# Substitutions in a nanobody against the NADH:ubiquinone oxidoreductase 24 kD subunit

Our target is the NADH:ubiquinone oxidoreductase 24 kD subunit from Bacillota, or possibly one domain of it.

Target sequence: MLVIQICVGSSCFLRGSREVIETVEKLINHYRLDDVVVLKGSFCMEHCNDGVTLKIGDKTFTGVNRESITGLFEKEVFEQLYGVKNDEPDQHK

Starting nanobody, numbered sequentially along the chain: QVQLVETGGGLVQPGGSLRLSCTASGFIFYLLDKTWYRQAPGKQRELVAVIEWFDNNPNYTDSVRGRFTISRDNTKNMVYLQMNSLKPEDTAVYYCNVEGSESWGQGTQVTVSS

Modelled complex:
């Protein structure tokens, strides 16, 4: 079971954690991952100055928003579930 | 900010039943473990029941096991406490909360008395 933790504190709530949560929930349903991925809230991850903080498995991601969450989910969730070797982002930009 | 609102308390005779409700605003409530606590006058606040955010596996303090039932409705952002076979020693203000929160609601008074 892969756990996605999202900061639900007041600062993250004001910076759009609800929209990020809703998108994650839609993606889990879309890819039929309900039995292998679970979403959990946490207060202890409040570093949300420029976006929402998430933890996917053991990896922490800051600055996440409605625009970036889909790409992050598709890359990291499938990499961690299926062992794909895609841990290097594009470096040419 | 975070707000928790408890309802459903009241005056009831020993052996009676009450159902408490809890709602939250200002944060994402359904993704957190939910708890009920109670506090009698002049006593420390004590844990009553816990339910984890993703399953239906509740846990209870020994004095209420078999009489109280915690449940949740994630679509409504609600948690409940069904209290049966109430005793005078259950008299307290009842509070809901969530894992990691330091904010408290006003609570709801439960009084079991003749």
């Amino acid at each position: 079971m892969l756990v996605i933790q999202i900061c639900v504190g007041s600062s993250c709530f004001l910076r759009g954690s609800r929209e990020v949560i809703e998108t994650v929930e839609k993606l889990i349903n879309h890819y039929r991952l309900d039995d292998v991925v679970v979403l959990k809230g946490s207060f202890c991850m409040e570093h949300c100055n420029d976006g929402v903080t998430l933890k996917i498995g053991d990896k922490t991601f800051t600055g996440v928003n409605r625009e970036s969450i889909t790409g992050l989910f598709e890359k990291e969730v499938f990499e961690q579930l299926y062992g794909v070797k895609n841990d290097e982002p594009d470096q040419h930009k | 900010q975070v707000q928790l609102v408890e309802t459903g308390g009241g005056l009831v005779q020993p052996g009676g039943s009450l159902r408490l409700s809890c709602t939250a605003s200002g944060f994402i409530f359904y993704l957190l473990d939910k708890t009920w606590y109670r506090q009698a006058p002049g006593k420390q606040r004590e844990l009553v029941a816990v339910i984890e955010w993703f399953d239906n596996n509740p846990n209870y303090t020994d004095s209420v096991r078999g009489r109280f039932t915690i449940s949740r409705d994630n679509t409504k952002n609600m948690v409940y406490l069904q209290m049966n076979s109430l005793k005078p020693e259950d008299t307290a203000v009842y509070y809901c909360n969530v894992e990691g929160s330091e904010s408290w609601g006003q609570g709801t008074q439960v009084t079991v008395s003749s």

Every structure and binding effect we discuss is predicted, and none is measured.

## Y30W + G100D + S101Y

Carrying Y30W + G100D + S101Y, the binder is predicted to bind worse than its parent, the starting design. These substitutions enlarge an aromatic side chain in CDR1 and add charge and bulk to CDR3. Neither molecule can be placed reliably on the target, so we have no contacts to explain the loss.

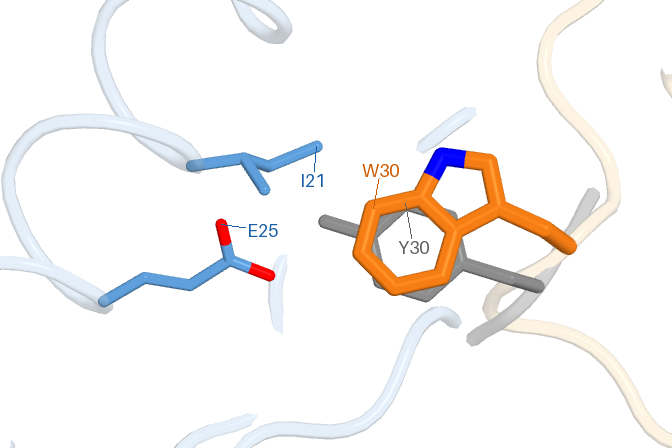
Y30W near target Ile21 and Glu25, with the old side chain in gray, the new one in orange and target residues in blue. These views use one predicted model apiece and draw its polar contacts as dashes; some don't hold up in repeat predictions, and the text doesn't count them.

## G100P

The G100P mutant loses predicted affinity. In CDR3, it trades the most flexible backbone for the most constrained. The loop may need that freedom, but with the docking still uncertain, this is only a guess.

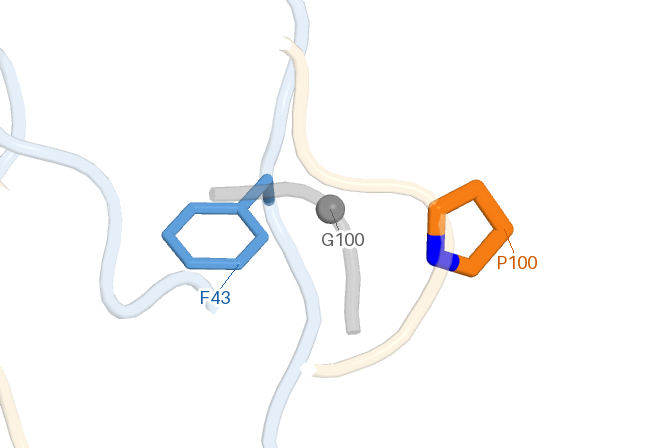
G100P, with target Phe43.

## Y30W + L32T + F54L

Set against the parent, Y30W + L32T + F54L comes out worse in predicted binding. CDR1 gains a larger ring and a small polar residue, while CDR2 loses a ring. Again, no dependable complex emerges. Both mutants containing Trp30 have fared poorly, but each has other substitutions, so we cannot single it out.

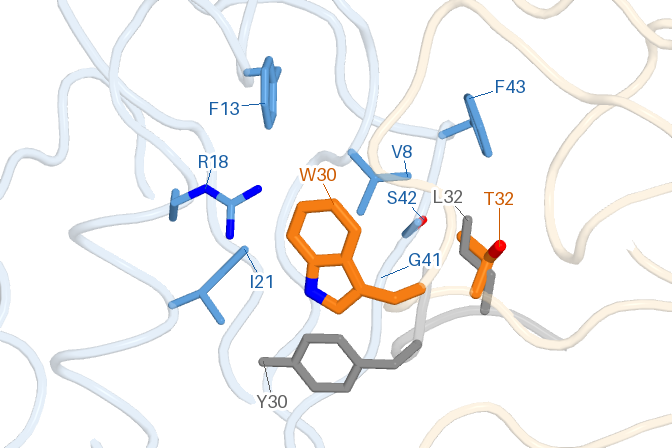
L32T and Y30W, with target residues including Val8, Ile21, Gly41 and Phe43.

## I28S + W53F + S101I

Next comes I28S + W53F + S101I, and predicted affinity worsens. This mutant gives up hydrophobic surface in CDR1 and CDR2 and adds some in CDR3. Its position on the target is unresolved, which leaves the cause open. We keep the starting design.

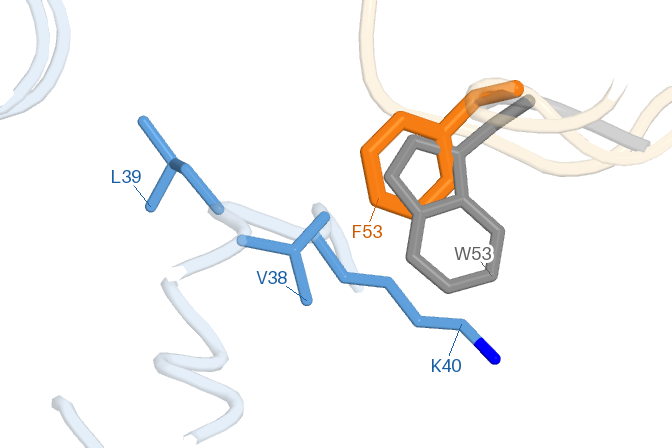
W53F beside target Val38, Leu39 and Lys40.

## E52D

If we make E52D, predicted binding is comparable to the parent's. The substitution shortens an acidic CDR2 side chain by one carbon and preserves its charge. Asp52 makes no lasting contact with the target, which fits a neutral result. The parent stays.

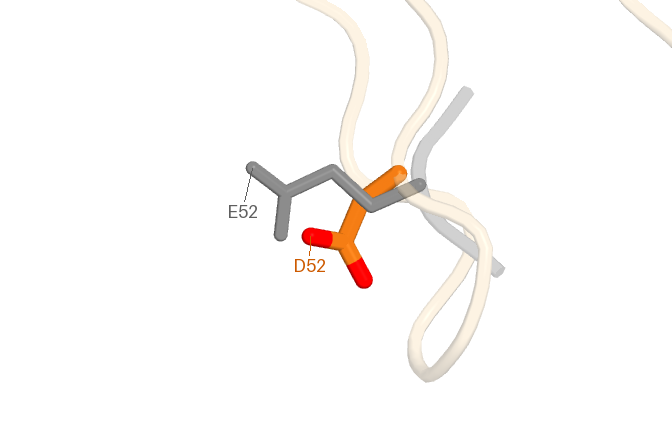
E52D, with no target residue near enough to draw.

## E52D + F54H

Following E52D + F54H, the binder is expected to bind more tightly. Now we have an interaction to examine: the binder's His54, in CDR2, rests against Val38 on a target strand, while Asp52 still has no regular partner.

Since E52D alone makes little difference, the gain points to F54H, at least alongside Asp52. Histidine keeps a flat ring but is smaller and more polar than phenylalanine, which may suit a partly exposed spot. This mutant becomes the parent.

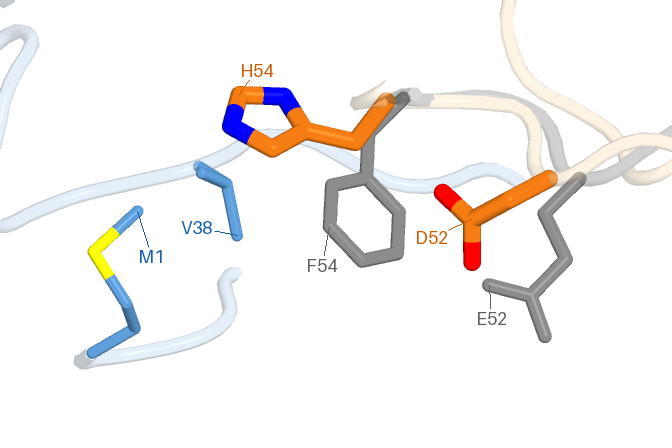
F54H and E52D, with target Met1 and Val38.

## F27D

With F27D, the binder is predicted to bind much like the parent. In CDR1, Phe27 only grazes target Phe13, whereas Asp27 lies against target Arg18 and forms a salt bridge with it. Another bridge appears between binder Asp33 and target Lys40.

Why is there no net gain? Perhaps the cost of stripping water from these charges offsets their attraction. We keep Phe27.

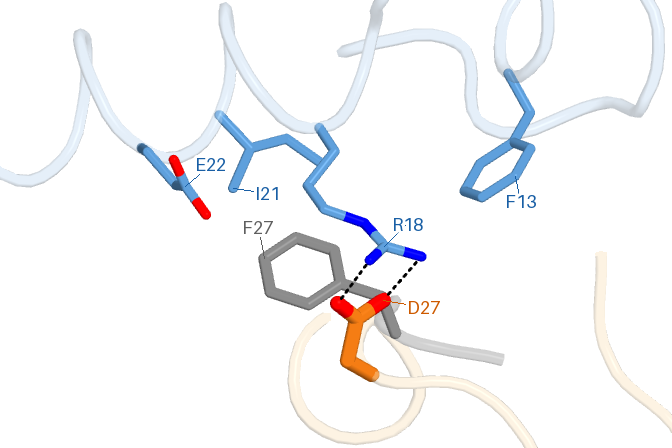
F27D, with target Phe13, Arg18, Ile21 and Glu22.

## F27H + I28K

The F27H + I28K mutant suffers a large loss of predicted affinity. In the parent, binder Phe27 brushes target Phe13, and binder Ile28 sits against Ile21 on a target helix. The mutant can no longer be docked reliably.

Putting a charged lysine against that hydrophobic surface is a plausible cause, especially as position 27 has just tolerated aspartate. Still, the two substitutions are not tested separately.

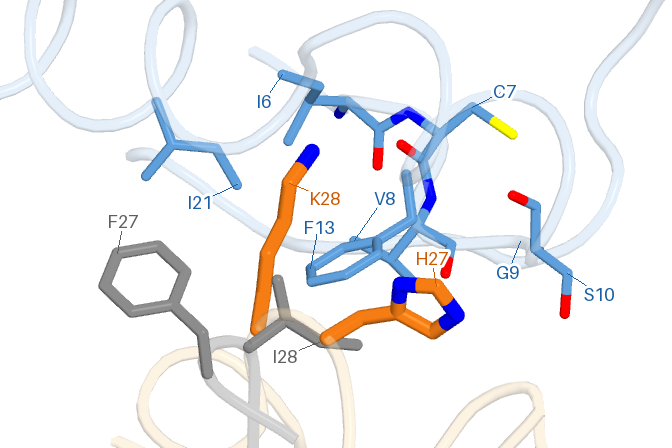
F27H and I28K laid onto the parent's pose, with target residues including Val8, Phe13 and Ile21.

## I28P + D55T + S101N

Compared with the parent, I28P + D55T + S101N comes out better in predicted binding. Where Ile28 meets only target Ile21, Pro28 nestles against Val8, Phe13 and Ile21. Its compact, nonpolar ring seems suited to that patch and may also stiffen CDR1.

In CDR2, position 55 has no persistent target contact as either aspartate or threonine. In CDR3, Asn101 leans on target Phe43, as the serine does. Proline offers the most visible explanation, but the credit belongs to the set, and we carry all three forward.

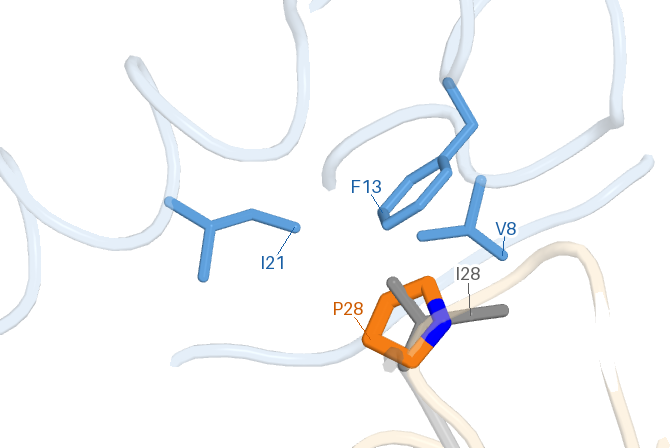
I28P against target Val8, Phe13 and Ile21.

## L32V

We turn to L32V, and predicted affinity improves. The parent's Leu32, in CDR1, touches target Val8, Gly41 and Phe43, while the shorter valine keeps only Gly41.

So the better design touches less of the target here, and the contacts alone do not explain it. Leucine may crowd the site, or the branched valine may favor a more suitable backbone shape. Val32 joins the parent.

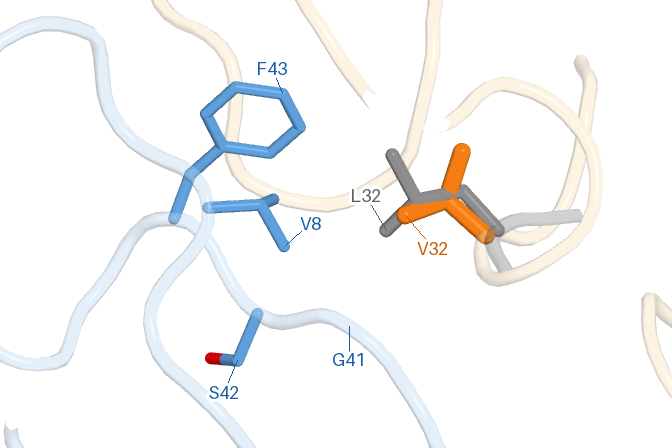
L32V, with target Val8, Gly41, Ser42 and Phe43.

## K34M

If K34M is made, binding is predicted to be better. Neither lysine nor methionine at this CDR1 position engages the target consistently, so any explanation is indirect. Removing a positive charge while keeping a long side chain might help the nanobody's own packing, or ease its approach to target Lys40. We adopt Met34.

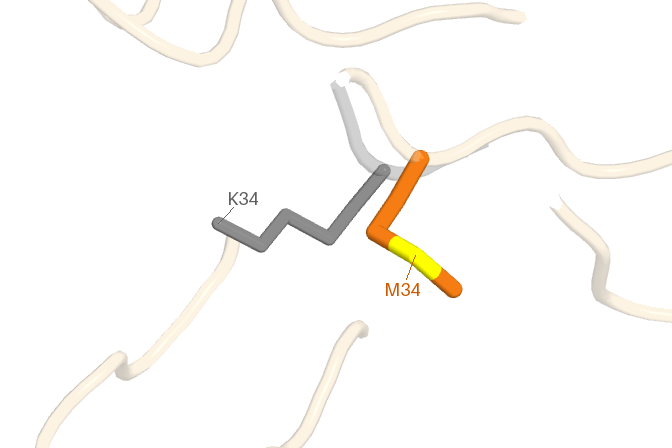
K34M, with no target residue within drawing range.

## F27L

Following F27L, the binder is expected to bind less tightly. Notice that in the current parent, binder Phe27 lies against Phe43 in a target loop. Leucine reaches the same residue, but probably makes a poorer match to its ring than another aromatic does. Aspartate was tolerated in an earlier parent, where position 27 had different partners. Phe27 stays.

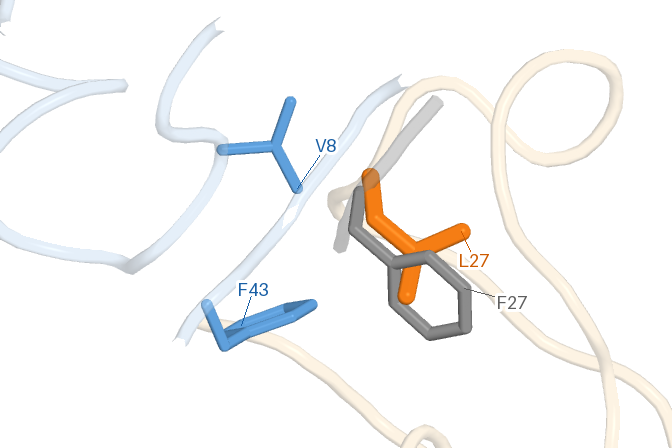
F27L, with target Val8 and Phe43.

## G26Q + N101S

Carrying G26Q + N101S, the binder is predicted to bind worse than the parent. In CDR1, Gly26 has no regular target partner, and glutamine adds just a glancing touch on Phe13. In CDR3, returning Asn101 to serine leaves only slight contact with target Phe43.

Reduced coverage of that ring could explain the loss, but so could giving up glycine's backbone freedom. We take neither substitution.

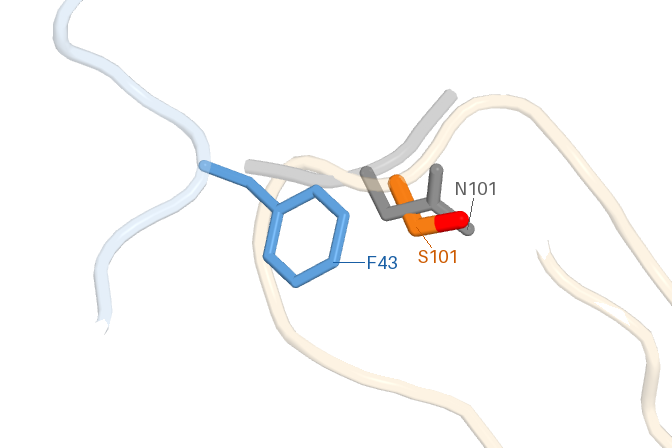
N101S beside target Phe43.

## V98I + G100L

The V98I + G100L mutant loses predicted affinity. Both substitutions enlarge CDR3 side chains around target Phe43. Ile98 maintains the contact that valine makes, and Leu100 presses against a ring that glycine scarcely reaches.

Extra hydrophobic contact, then, is not enough. The larger residues may crowd the site, or the loop may need glycine at 100. Every mutant replacing that glycine so far has done worse, although only G100P changes it alone.

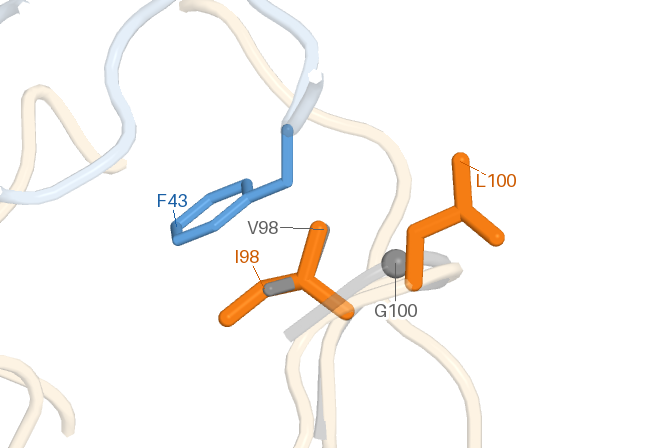
G100L and V98I around target Phe43.

## L31R + G100R + N101S

Against the parent, L31R + G100R + N101S comes out far worse in predicted binding. The parent's Leu31, in CDR1, fits against target Ile21 and Leu39, and its backbone hydrogen-bonds to the backbone of target Gly41. Binder Gly100 and Asn101 flank target Phe43.

The mutant has no trustworthy binding arrangement. Long, charged arginines seem ill suited to these hydrophobic surfaces, though we cannot divide the blame among the substitutions.

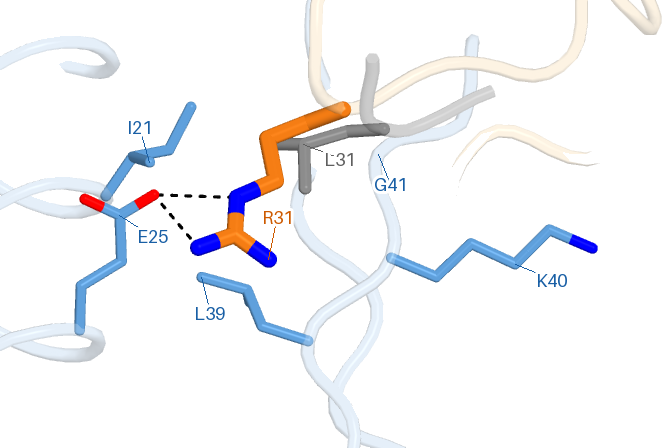
L31R, with target Ile21, Glu25, Leu39, Lys40 and Gly41.

## Y30F

Now we make Y30F, and predicted affinity falls. Binder Tyr30 hydrogen-bonds to Glu25 on the target helix. Phenylalanine keeps the ring but lacks the hydroxyl, and it hardly reaches the glutamate.

This is a clean comparison, and it suggests that the hydroxyl's bond to the carboxylate contributes to binding. We retain tyrosine.

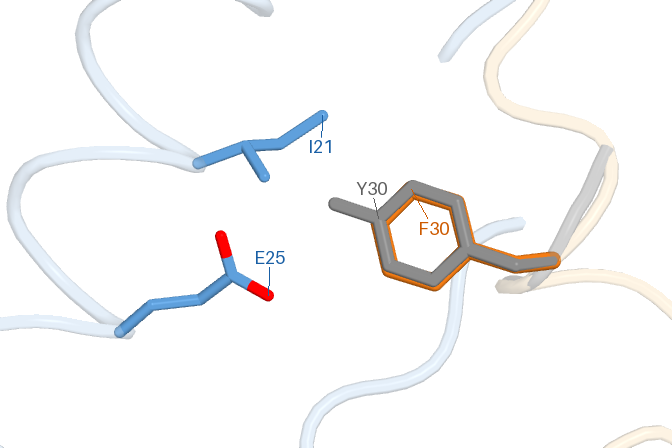
Y30F near target Ile21 and Glu25.

## L31F

If L31F is made, predicted binding is far poorer. Leucine's contacts with target Ile21 and Leu39, and its backbone bond to Gly41, give way to a complex that cannot be modelled with confidence.

Phenylalanine is hydrophobic too, so the likely problem is shape. A broad, rigid ring may not fit between the target's helix and strand.

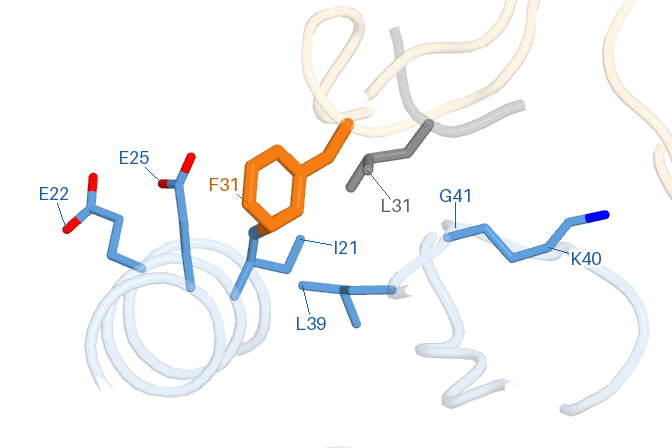
L31F, with target residues including Ile21, Leu39 and Gly41.

## L31I

Following L31I, the binder is expected to bind less tightly. Isoleucine preserves the contact with target Ile21 and the backbone bond to Gly41. However, it loses target Leu39 and lies against Lys40 and Gly41 instead.

The two side chains are the same size, but isoleucine branches closer to the backbone. Together with the phenylalanine and arginine mutants, this suggests a site that selects for leucine's particular shape. The parent stands.

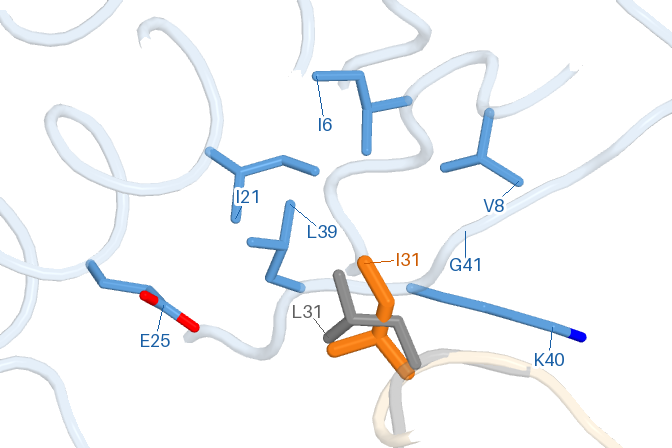
L31I, with target residues including Ile21, Leu39, Lys40 and Gly41.

## The final design

Our best design carries I28P + L32V + K34M + E52D + F54H + D55T + S101N. It is predicted to bind far better than the starting nanobody, and its interface is modelled with confidence.

Final sequence: QVQLVETGGGLVQPGGSLRLSCTASGFPFYLVDMTWYRQAPGKQRELVAVIDWHTNNPNYTDSVRGRFTISRDNTKNMVYLQMNSLKPEDTAVYYCNVEGNESWGQGTQVTVSS

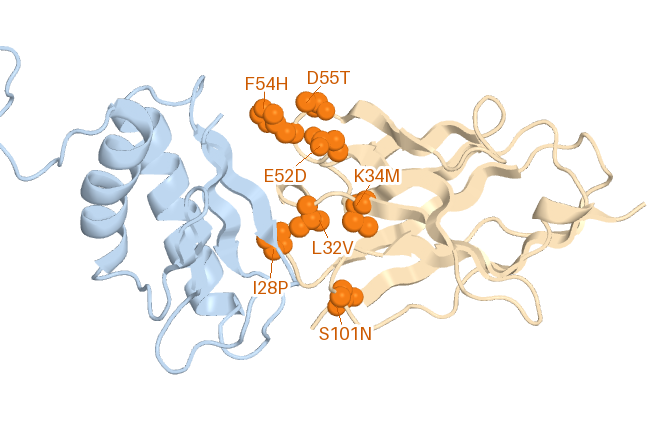
The final complex, with the target in pale blue, the binder in pale orange and side chains that differ from the start as orange spheres.

## What this target wants from a binder

The predictions favor an interface centered on CDR1. Binder Leu31 is the most sensitive position we examine, fitting against target Ile21 and Leu39 while bonding through its backbone to Gly41. Around it, the models favor compact nonpolar residues: Pro28 against target Val8 and Ile21, and Val32 against Gly41. Polar partners complete this loop's contacts, with the Tyr30 hydroxyl bonding to target Glu25 and Asp33 pairing with target Lys40.

CDR2 covers the target strand. Binder Trp53 lies along Val38, Leu39 and Lys40 and hydrogen-bonds to the Leu39 backbone, although neither it nor Asp33 is ever changed alone. The smaller, polar ring of His54 is favored beside target Val38.

Target Phe43 is surrounded by the binder's framework Val2, aromatic Phe27, and the modest CDR3 side chains Val98 and Asn101. Away from direct contact, the predictions prefer methionine to lysine at binder position 34.

They argue against bulk or altered branching at 31, losing the hydroxyl at 30, and swapping the ring at 27 for leucine. More tentatively, they discourage positive charge at 28 or 31 and any replacement of Gly100. Above all, they favor side chains that fit, since an added salt bridge or hydrophobic contact does not by itself raise predicted affinity.